The target is a CENP-V/GFA domain-containing protein from Hyphomicrobiales.

Target sequence: MTAAAEKLSGGCLCGAVRFAAVAEKREMDVCHCNMCRRWSGGVLMTVPCTDVEVADDTQLGVYPSSEWGERVFCRACGTSLFWRQRSGEGHVAVAFPSLDNAVGLAFAEEIFIDEKPELYAFVGERRRKTGEQVIAEFHAAQEGRQ

Starting minibinder sequence: QPYNNYTEKQRKYYKIFKEFYELYQKVKKMVKKGSKKMSKKEKKKLKKLYERFRRLLYLFMMAF

Predicted starting complex, target first:
Amino acid sequence: MTAAAEKLSGGCLCGAVRFAAVAEKREMDVCHCNMCRRWSGGVLMTVPCTDVEVADDTQLGVYPSSEWGERVFCRACGTSLFWRQRSGEGHVAVAFPSLDNAVGLAFAEEIFIDEKPELYAFVGERRRKTGEQVIAEFHAAQEGRQ
Amino acid sequence: QPYNNYTEKQRKYYKIFKEFYELYQKVKKMVKKGSKKMSKKEKKKLKKLYERFRRLLYLFMMAF
Repeated sequence: MTAAAEKLSGGCLCGAVRFAAVAEKREMDVCHCNMCRRWSGGVLMTVPCTDVEVADDTQLGVYPSSEWGERVFCRACGTSLFWRQRSGEGHVAVAFPSLDNAVGLAFAEEIFIDEKPELYAFVGERRRKTGEQVIAEFHAAQEGRQ
Repeated sequence: QPYNNYTEKQRKYYKIFKEFYELYQKVKKMVKKGSKKMSKKEKKKLKKLYERFRRLLYLFMMAF
């Protein structure tokens, strides 16, 4: 438990889906985009994880929301659980509310803040990025390649 | 199934993201395979770029 990676466990509301995951950093990010809000019924609160293992994956529902990503939920109770790349690569966005114990996770960043309705806000200070700001960061990183 | 329900803003983001995703795949292949022609400094710079792209893609991909 002194390693940088954090081992986490969680599940859906009804218990049909149980999982374990590894968080490389103890951070949570929130996505306010329209698709994440519609799918979750709120906001998508995510912990970037690797090594996600589901005990009984026959209970998973999978919705391929784009050619790159899919949204994974419990097919019995509807709990939103993961966003992941369809390729199987990269970090899996594990739904923070599905974790059994999230003590010590830091709320690090909000993304697509330009899509957040005015009706709510999270207290505290942290990085907040619009979609355009992320695009600008891609451009800046691209200009530095070579 | 991807929707034709994308807003104009989402369609713009889709086109831009597709370009960045393709670039990310090229960078990932270079890091994973390595290159005999690259110096240690160049390899370190490439890995840093890859990690930067990985984080940015994670944040942006959730919109899709």

All structures and outcomes here are computed predictions, plausible but untested by experiment.

## Trial 1: Position 56

Against the starting design, L to A at position 56 likely loses on binding. In the binder's second helix, L56 rests against target V134, E137 and F138. Alanine reaches only F138, which probably leaves this largely nonpolar patch poorly covered. The leucine stays.

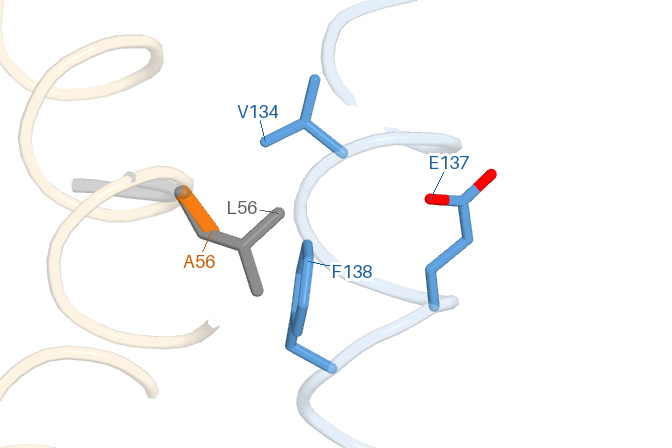
L to A at position 56, with the old side chain in gray, the new one in orange and target V134, E137 and F138 in blue. In every panel, a dashed line is a polar contact in that particular model; the discussion ignores those that don't recur across predictions.

## Trial 2: Position 45

With K to Q at position 45, the binder is predicted to bind the target about as before. Neither residue makes steady contact from this second-helix site, so the charge seems to matter little. The lysine stays.

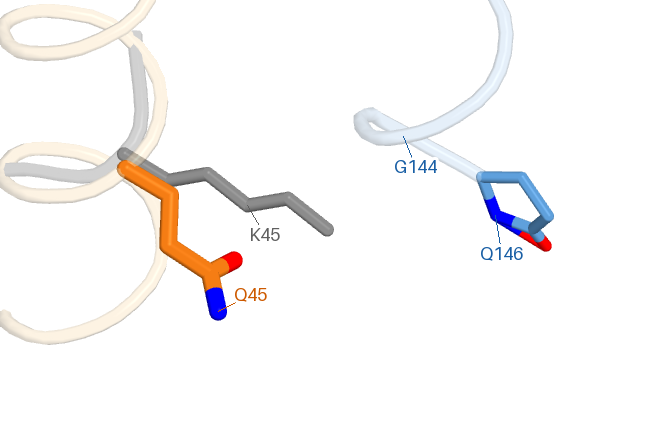
K to Q at position 45, with target G144 and Q146.

## Trial 3: Position 17

Once F to L at position 17 is introduced, predicted binding becomes tighter. Both side chains meet target W68 from the first helix. Leucine may fit the indole ring more comfortably, although the contacts offer no clear explanation. The replacement is carried forward.

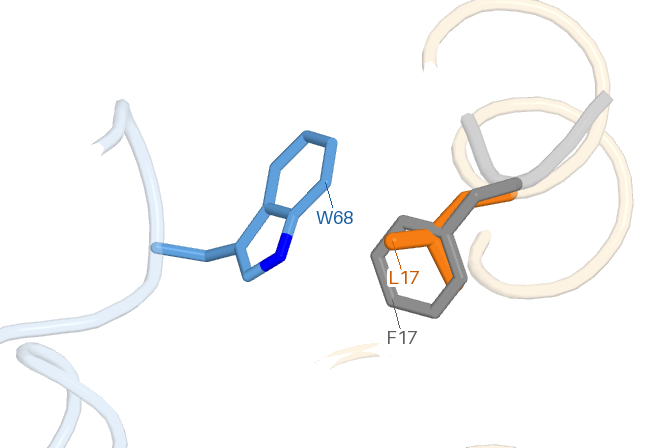
F to L at position 17, with target W68.

## Trial 4: Position 14

Against the best design so far, Y to L at position 14 likely wins on binding. The first-helix tyrosine hydrogen-bonds to target E67 and lies against W68, whereas leucine only grazes W68. The benefit may be indirect: binder Y13 gains a hydrogen bond to target E132, and binder L56 gains contact with target V134. The replacement is kept.

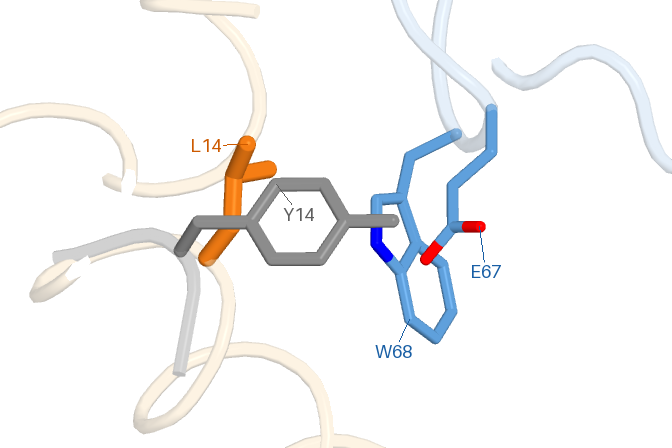
Y to L at position 14, with target E67 and W68.

## Trial 5: Position 57

With L to E at position 57, the binder is predicted to bind far less readily. Its second-helix leucine sits against target F138, and the glutamate variant cannot be placed with confidence. Burying a carboxylate beside that ring is a plausible penalty, but there are no reliable contacts to confirm it. The leucine stays.

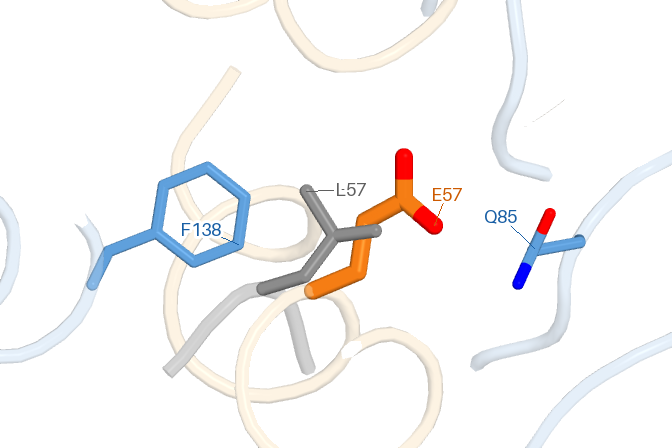
L to E at position 57, with target Q85 and F138.

## Trial 6: Position 52

Once R to H at position 52 is introduced, predicted binding is neither appreciably tighter nor weaker. Both residues merely brush target E137 and A141 from the second helix, suggesting a peripheral role. The arginine stays.

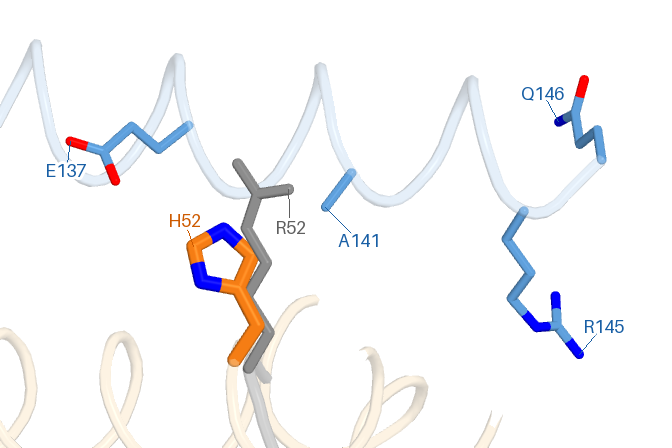
R to H at position 52, with target E137 and A141.

## Trial 7: Positions 3, 6, 57 and 60

Against the best design so far, the combination of Y to T at position 3, Y to L at position 6, L to M at position 57 and F to I at position 60 likely loses heavily on binding. The binder's opening loop loses contact with target S65, while its M57 still meets target F138. Isoleucine keeps phenylalanine's partners, target F112, V134 and I135, but may fill the space between them less well. No single replacement can be blamed, and none is kept.

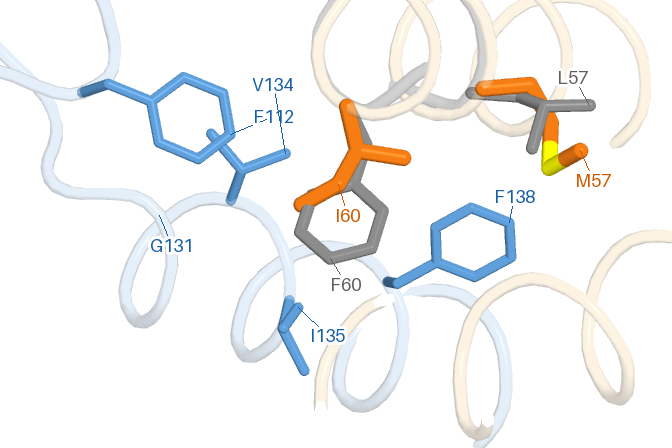
F to I at position 60 and L to M at position 57, with target F112, V134, I135 and F138.

## Trial 8: Position 3

With Y to F at position 3, the binder is expected to bind much as before. The ring in the opening loop still lies along target S65 and S66 and adds P64 and E67, so the hydroxyl appears dispensable. The tyrosine stays.

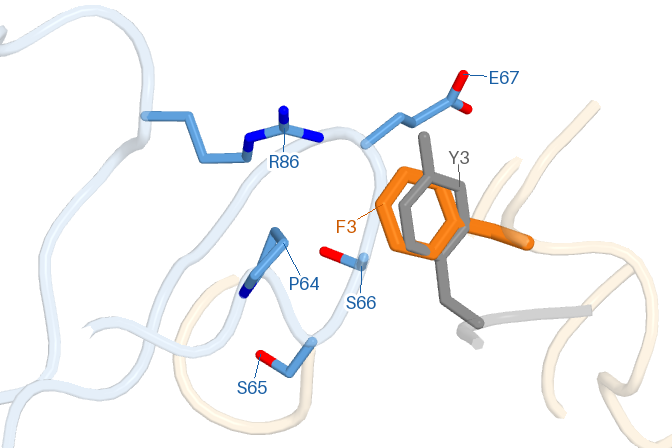
Y to F at position 3, with target P64, S65, S66 and E67.

## Trial 9: Positions 13, 14, 55 and 63

Once Y to M at position 13, L to F at position 14, R to A at position 55 and A to L at position 63 are introduced, predicted binding becomes far weaker. Position 13 loses its hydrogen bond to target E132, and position 55 its salt bridges to target D29 and E109. Binder F14 gains packing against target E67 and W68, while binder L63 keeps alanine's partners. The polar losses may dominate, but the effects cannot be separated. All four are dropped.

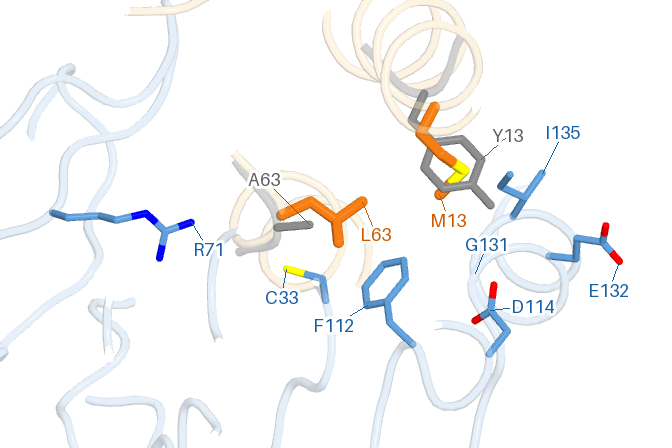
Y to M at position 13 and A to L at position 63, with target C33, F112, E132 and I135.

## Trial 10: Position 23

Against the best design so far, L to M at position 23 likely ties on binding. This first-helix site touches target Q142 more lightly as methionine, apparently at little cost. The leucine stays.

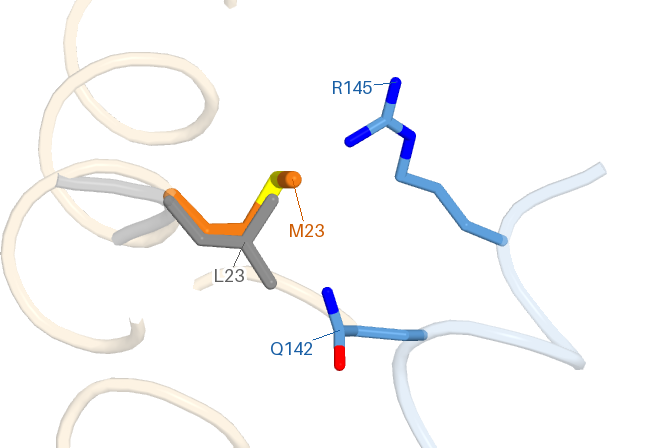
L to M at position 23, with target Q142 and R145.

## Trial 11: Position 55

With R to M at position 55, the binder is predicted to bind less readily. Methionine lies against target P48 and H91 but cannot form arginine's salt bridges from the second helix to target D29 and E109. Pairing with these acids seems to outweigh any repulsion from nearby target R127. The arginine stays.

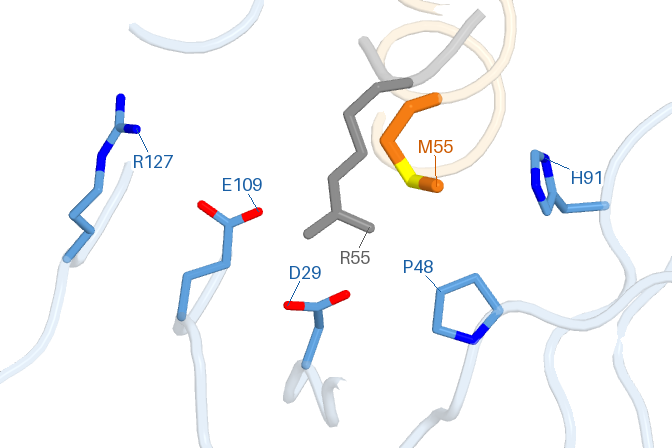
R to M at position 55, with target D29, P48, H91, E109 and R127.

## Trial 12: Position 20

Once F to A at position 20 is introduced, predicted binding becomes weaker. From the first helix, phenylalanine spans target I135, F138 and H139. Alanine retains only F138 and is probably too small to cover it well. The replacement is dropped.

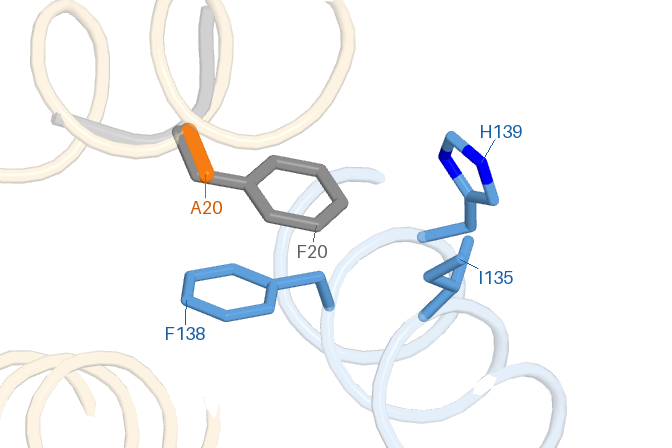
F to A at position 20, with target I135, F138 and H139.

## Trial 13: Position 13

Against the best design so far, Y to T at position 13 likely loses on binding by a wide margin. The first-helix tyrosine covers target F112, G131, E132 and I135 and hydrogen-bonds to E132. Threonine touches only I135: it also carries a hydroxyl, but apparently lacks the ring's reach and surface. The tyrosine stays.

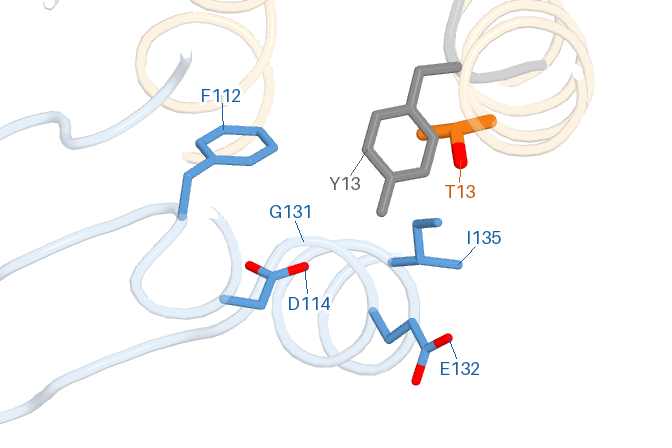
Y to T at position 13, with target F112, G131, E132 and I135.

## Trial 14: Positions 20, 31, 61 and 62

With F to M at position 20, V to I at position 31, M to A at position 61 and M to I at position 62, the binder is predicted to bind more readily. Near the end of the second helix, position 62 trades target L44 and A93 for C31 and I111, keeping W83 and a backbone hydrogen bond to target R71. Binder M20 and A61 have fewer partners than before, retaining target F138 and W83 respectively, and position 31 has no steady contact either way. Branched isoleucine may fit better beside a smaller neighbour, but no replacement is tested alone. All four are carried forward.

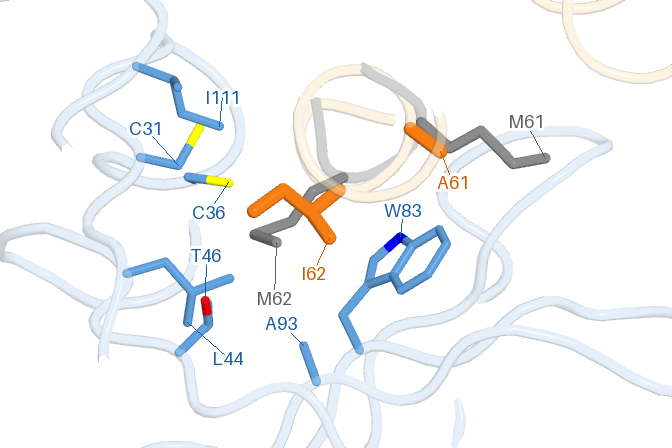
M to I at position 62 and M to A at position 61, with target C31, L44, W83, A93 and I111.

## Trial 15: Position 4

Once N to P at position 4 is introduced, predicted binding is about as tight as before. Proline meets target M35, Y63 and S65, where asparagine has no steady contact. However, binder Y3 gives up packing against target M35 and Y63, so the loop may simply exchange one contact for another. The asparagine stays.

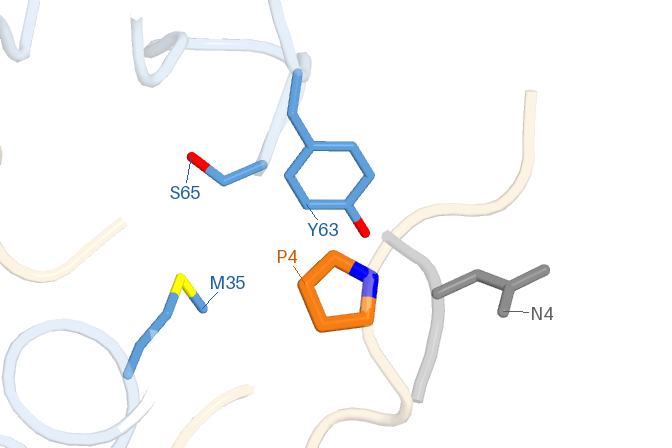
N to P at position 4, with target M35, Y63 and S65.

## Trial 16: Positions 13, 45, 58 and 59

Against the best design so far, the combination of Y to F at position 13, K to E at position 45, Y to H at position 58 and L to I at position 59 likely loses heavily on binding. Binder F13 lacks the hydroxyl that bonds to target E132, and binder E45 loses only glancing contacts. Position 58 leaves target P48 and moves its hydrogen bond from target T46 to H91, while position 59 exchanges target D29 for V134. The missing tyrosine hydroxyls may matter, though neither is isolated. All four are dropped.

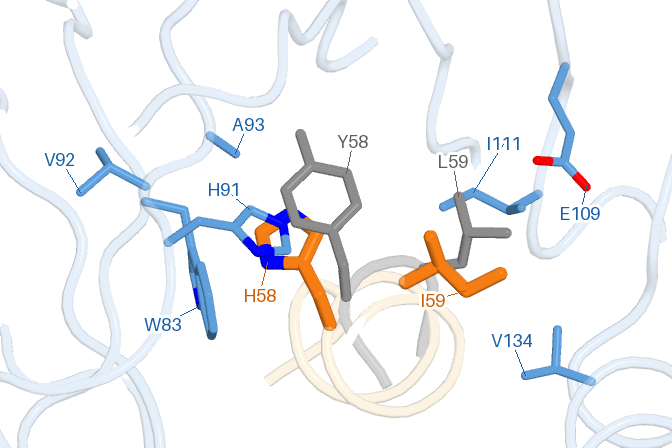
Y to H at position 58 and L to I at position 59, with target W83, H91, A93, I111 and V134.

## Trial 17: Positions 23, 49, 57 and 62

With L to F at position 23, L to Y at position 49, L to V at position 57 and I to L at position 62, the binder is expected to bind about as before. Positions 23 and 57 keep their partners, and position 62 swaps target I111 for T46. Binder Y49 trades packing against target A141 and R145 for a hydrogen bond to the backbone of target Q142. These mostly conservative changes may be individually mild or may offset one another. None is kept.

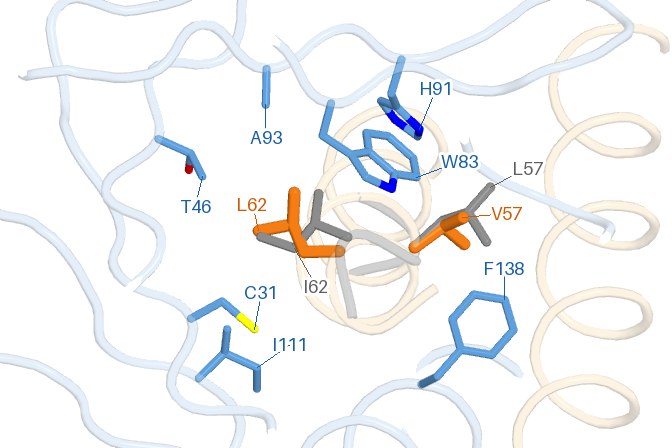
I to L at position 62 and L to V at position 57, with target C31, T46, W83, H91 and I111.

## Trial 18: Positions 56, 57, 60 and 63

Once L to Y at position 56, L to V at position 57, F to W at position 60 and A to V at position 63 are introduced, predicted binding becomes far weaker. Binder Y56 hydrogen-bonds to target E137 but leaves V134, and binder V57 loses target H91. The larger residues at positions 60 and 63 keep their packing partners, yet binder Y13 loses its hold on target E132. Crowding is a possible cause, though no one replacement is singled out. All four are dropped.

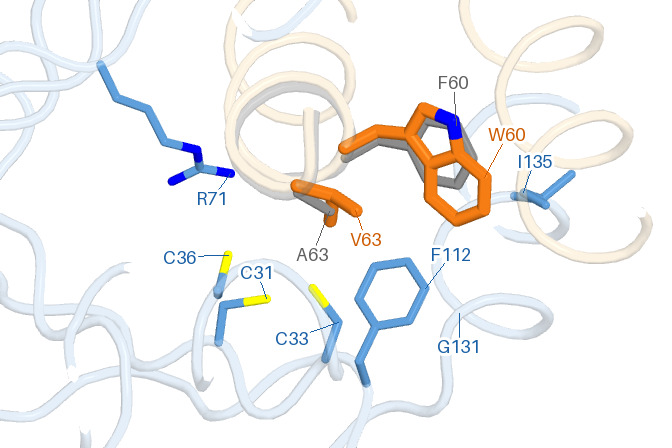
A to V at position 63 and F to W at position 60, with target C33, R71, F112, G131 and I135.

## What the target wants from a binder

The best design overall carries L14, L17, M20, I31, A61 and I62. It is predicted to bind far better than the starting design, with a confidently modelled interface.

Final sequence: QPYNNYTEKQRKYLKILKEMYELYQKVKKMIKKGSKKMSKKEKKKLKKLYERFRRLLYLFAIAF

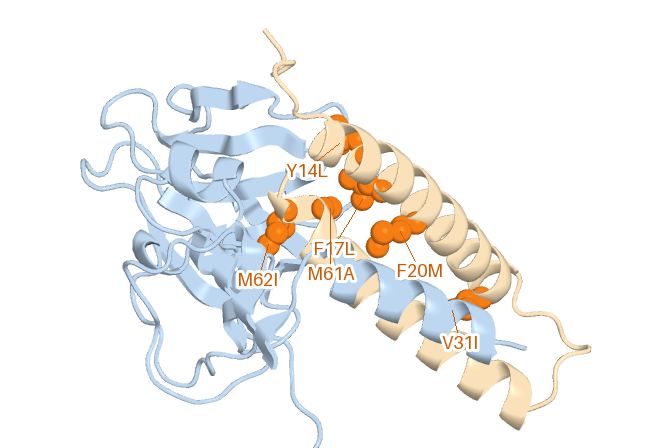
The whole final complex, with the target in pale blue, the binder in pale orange and side chains that differ from the start as orange spheres.

The predictions favor nonpolar coverage of the target helix bearing V134, I135 and F138, supported by specific polar pairs. Single replacements argue for binder Y13, which combines a broad ring with a hydrogen bond to target E132, and for binder R55 beside target D29 and E109. They also favor leucine at positions 56 and 57, something larger than alanine at position 20, and leucine over the original aromatic residues at positions 14 and 17, near target W68.

Combined replacements give less certain support to binder Y58 and F60, small residues at positions 61 and 63, and a branched aliphatic residue at position 62 against target C31 and W83. Binder positions 3, 4, 23, 45 and 52 tolerate the single replacements tried. The predictions argue against shortening the main packing side chains, removing the charge at position 55, placing an acid at position 57 and, more tentatively, adding bulk at positions 56, 60 and 63 together.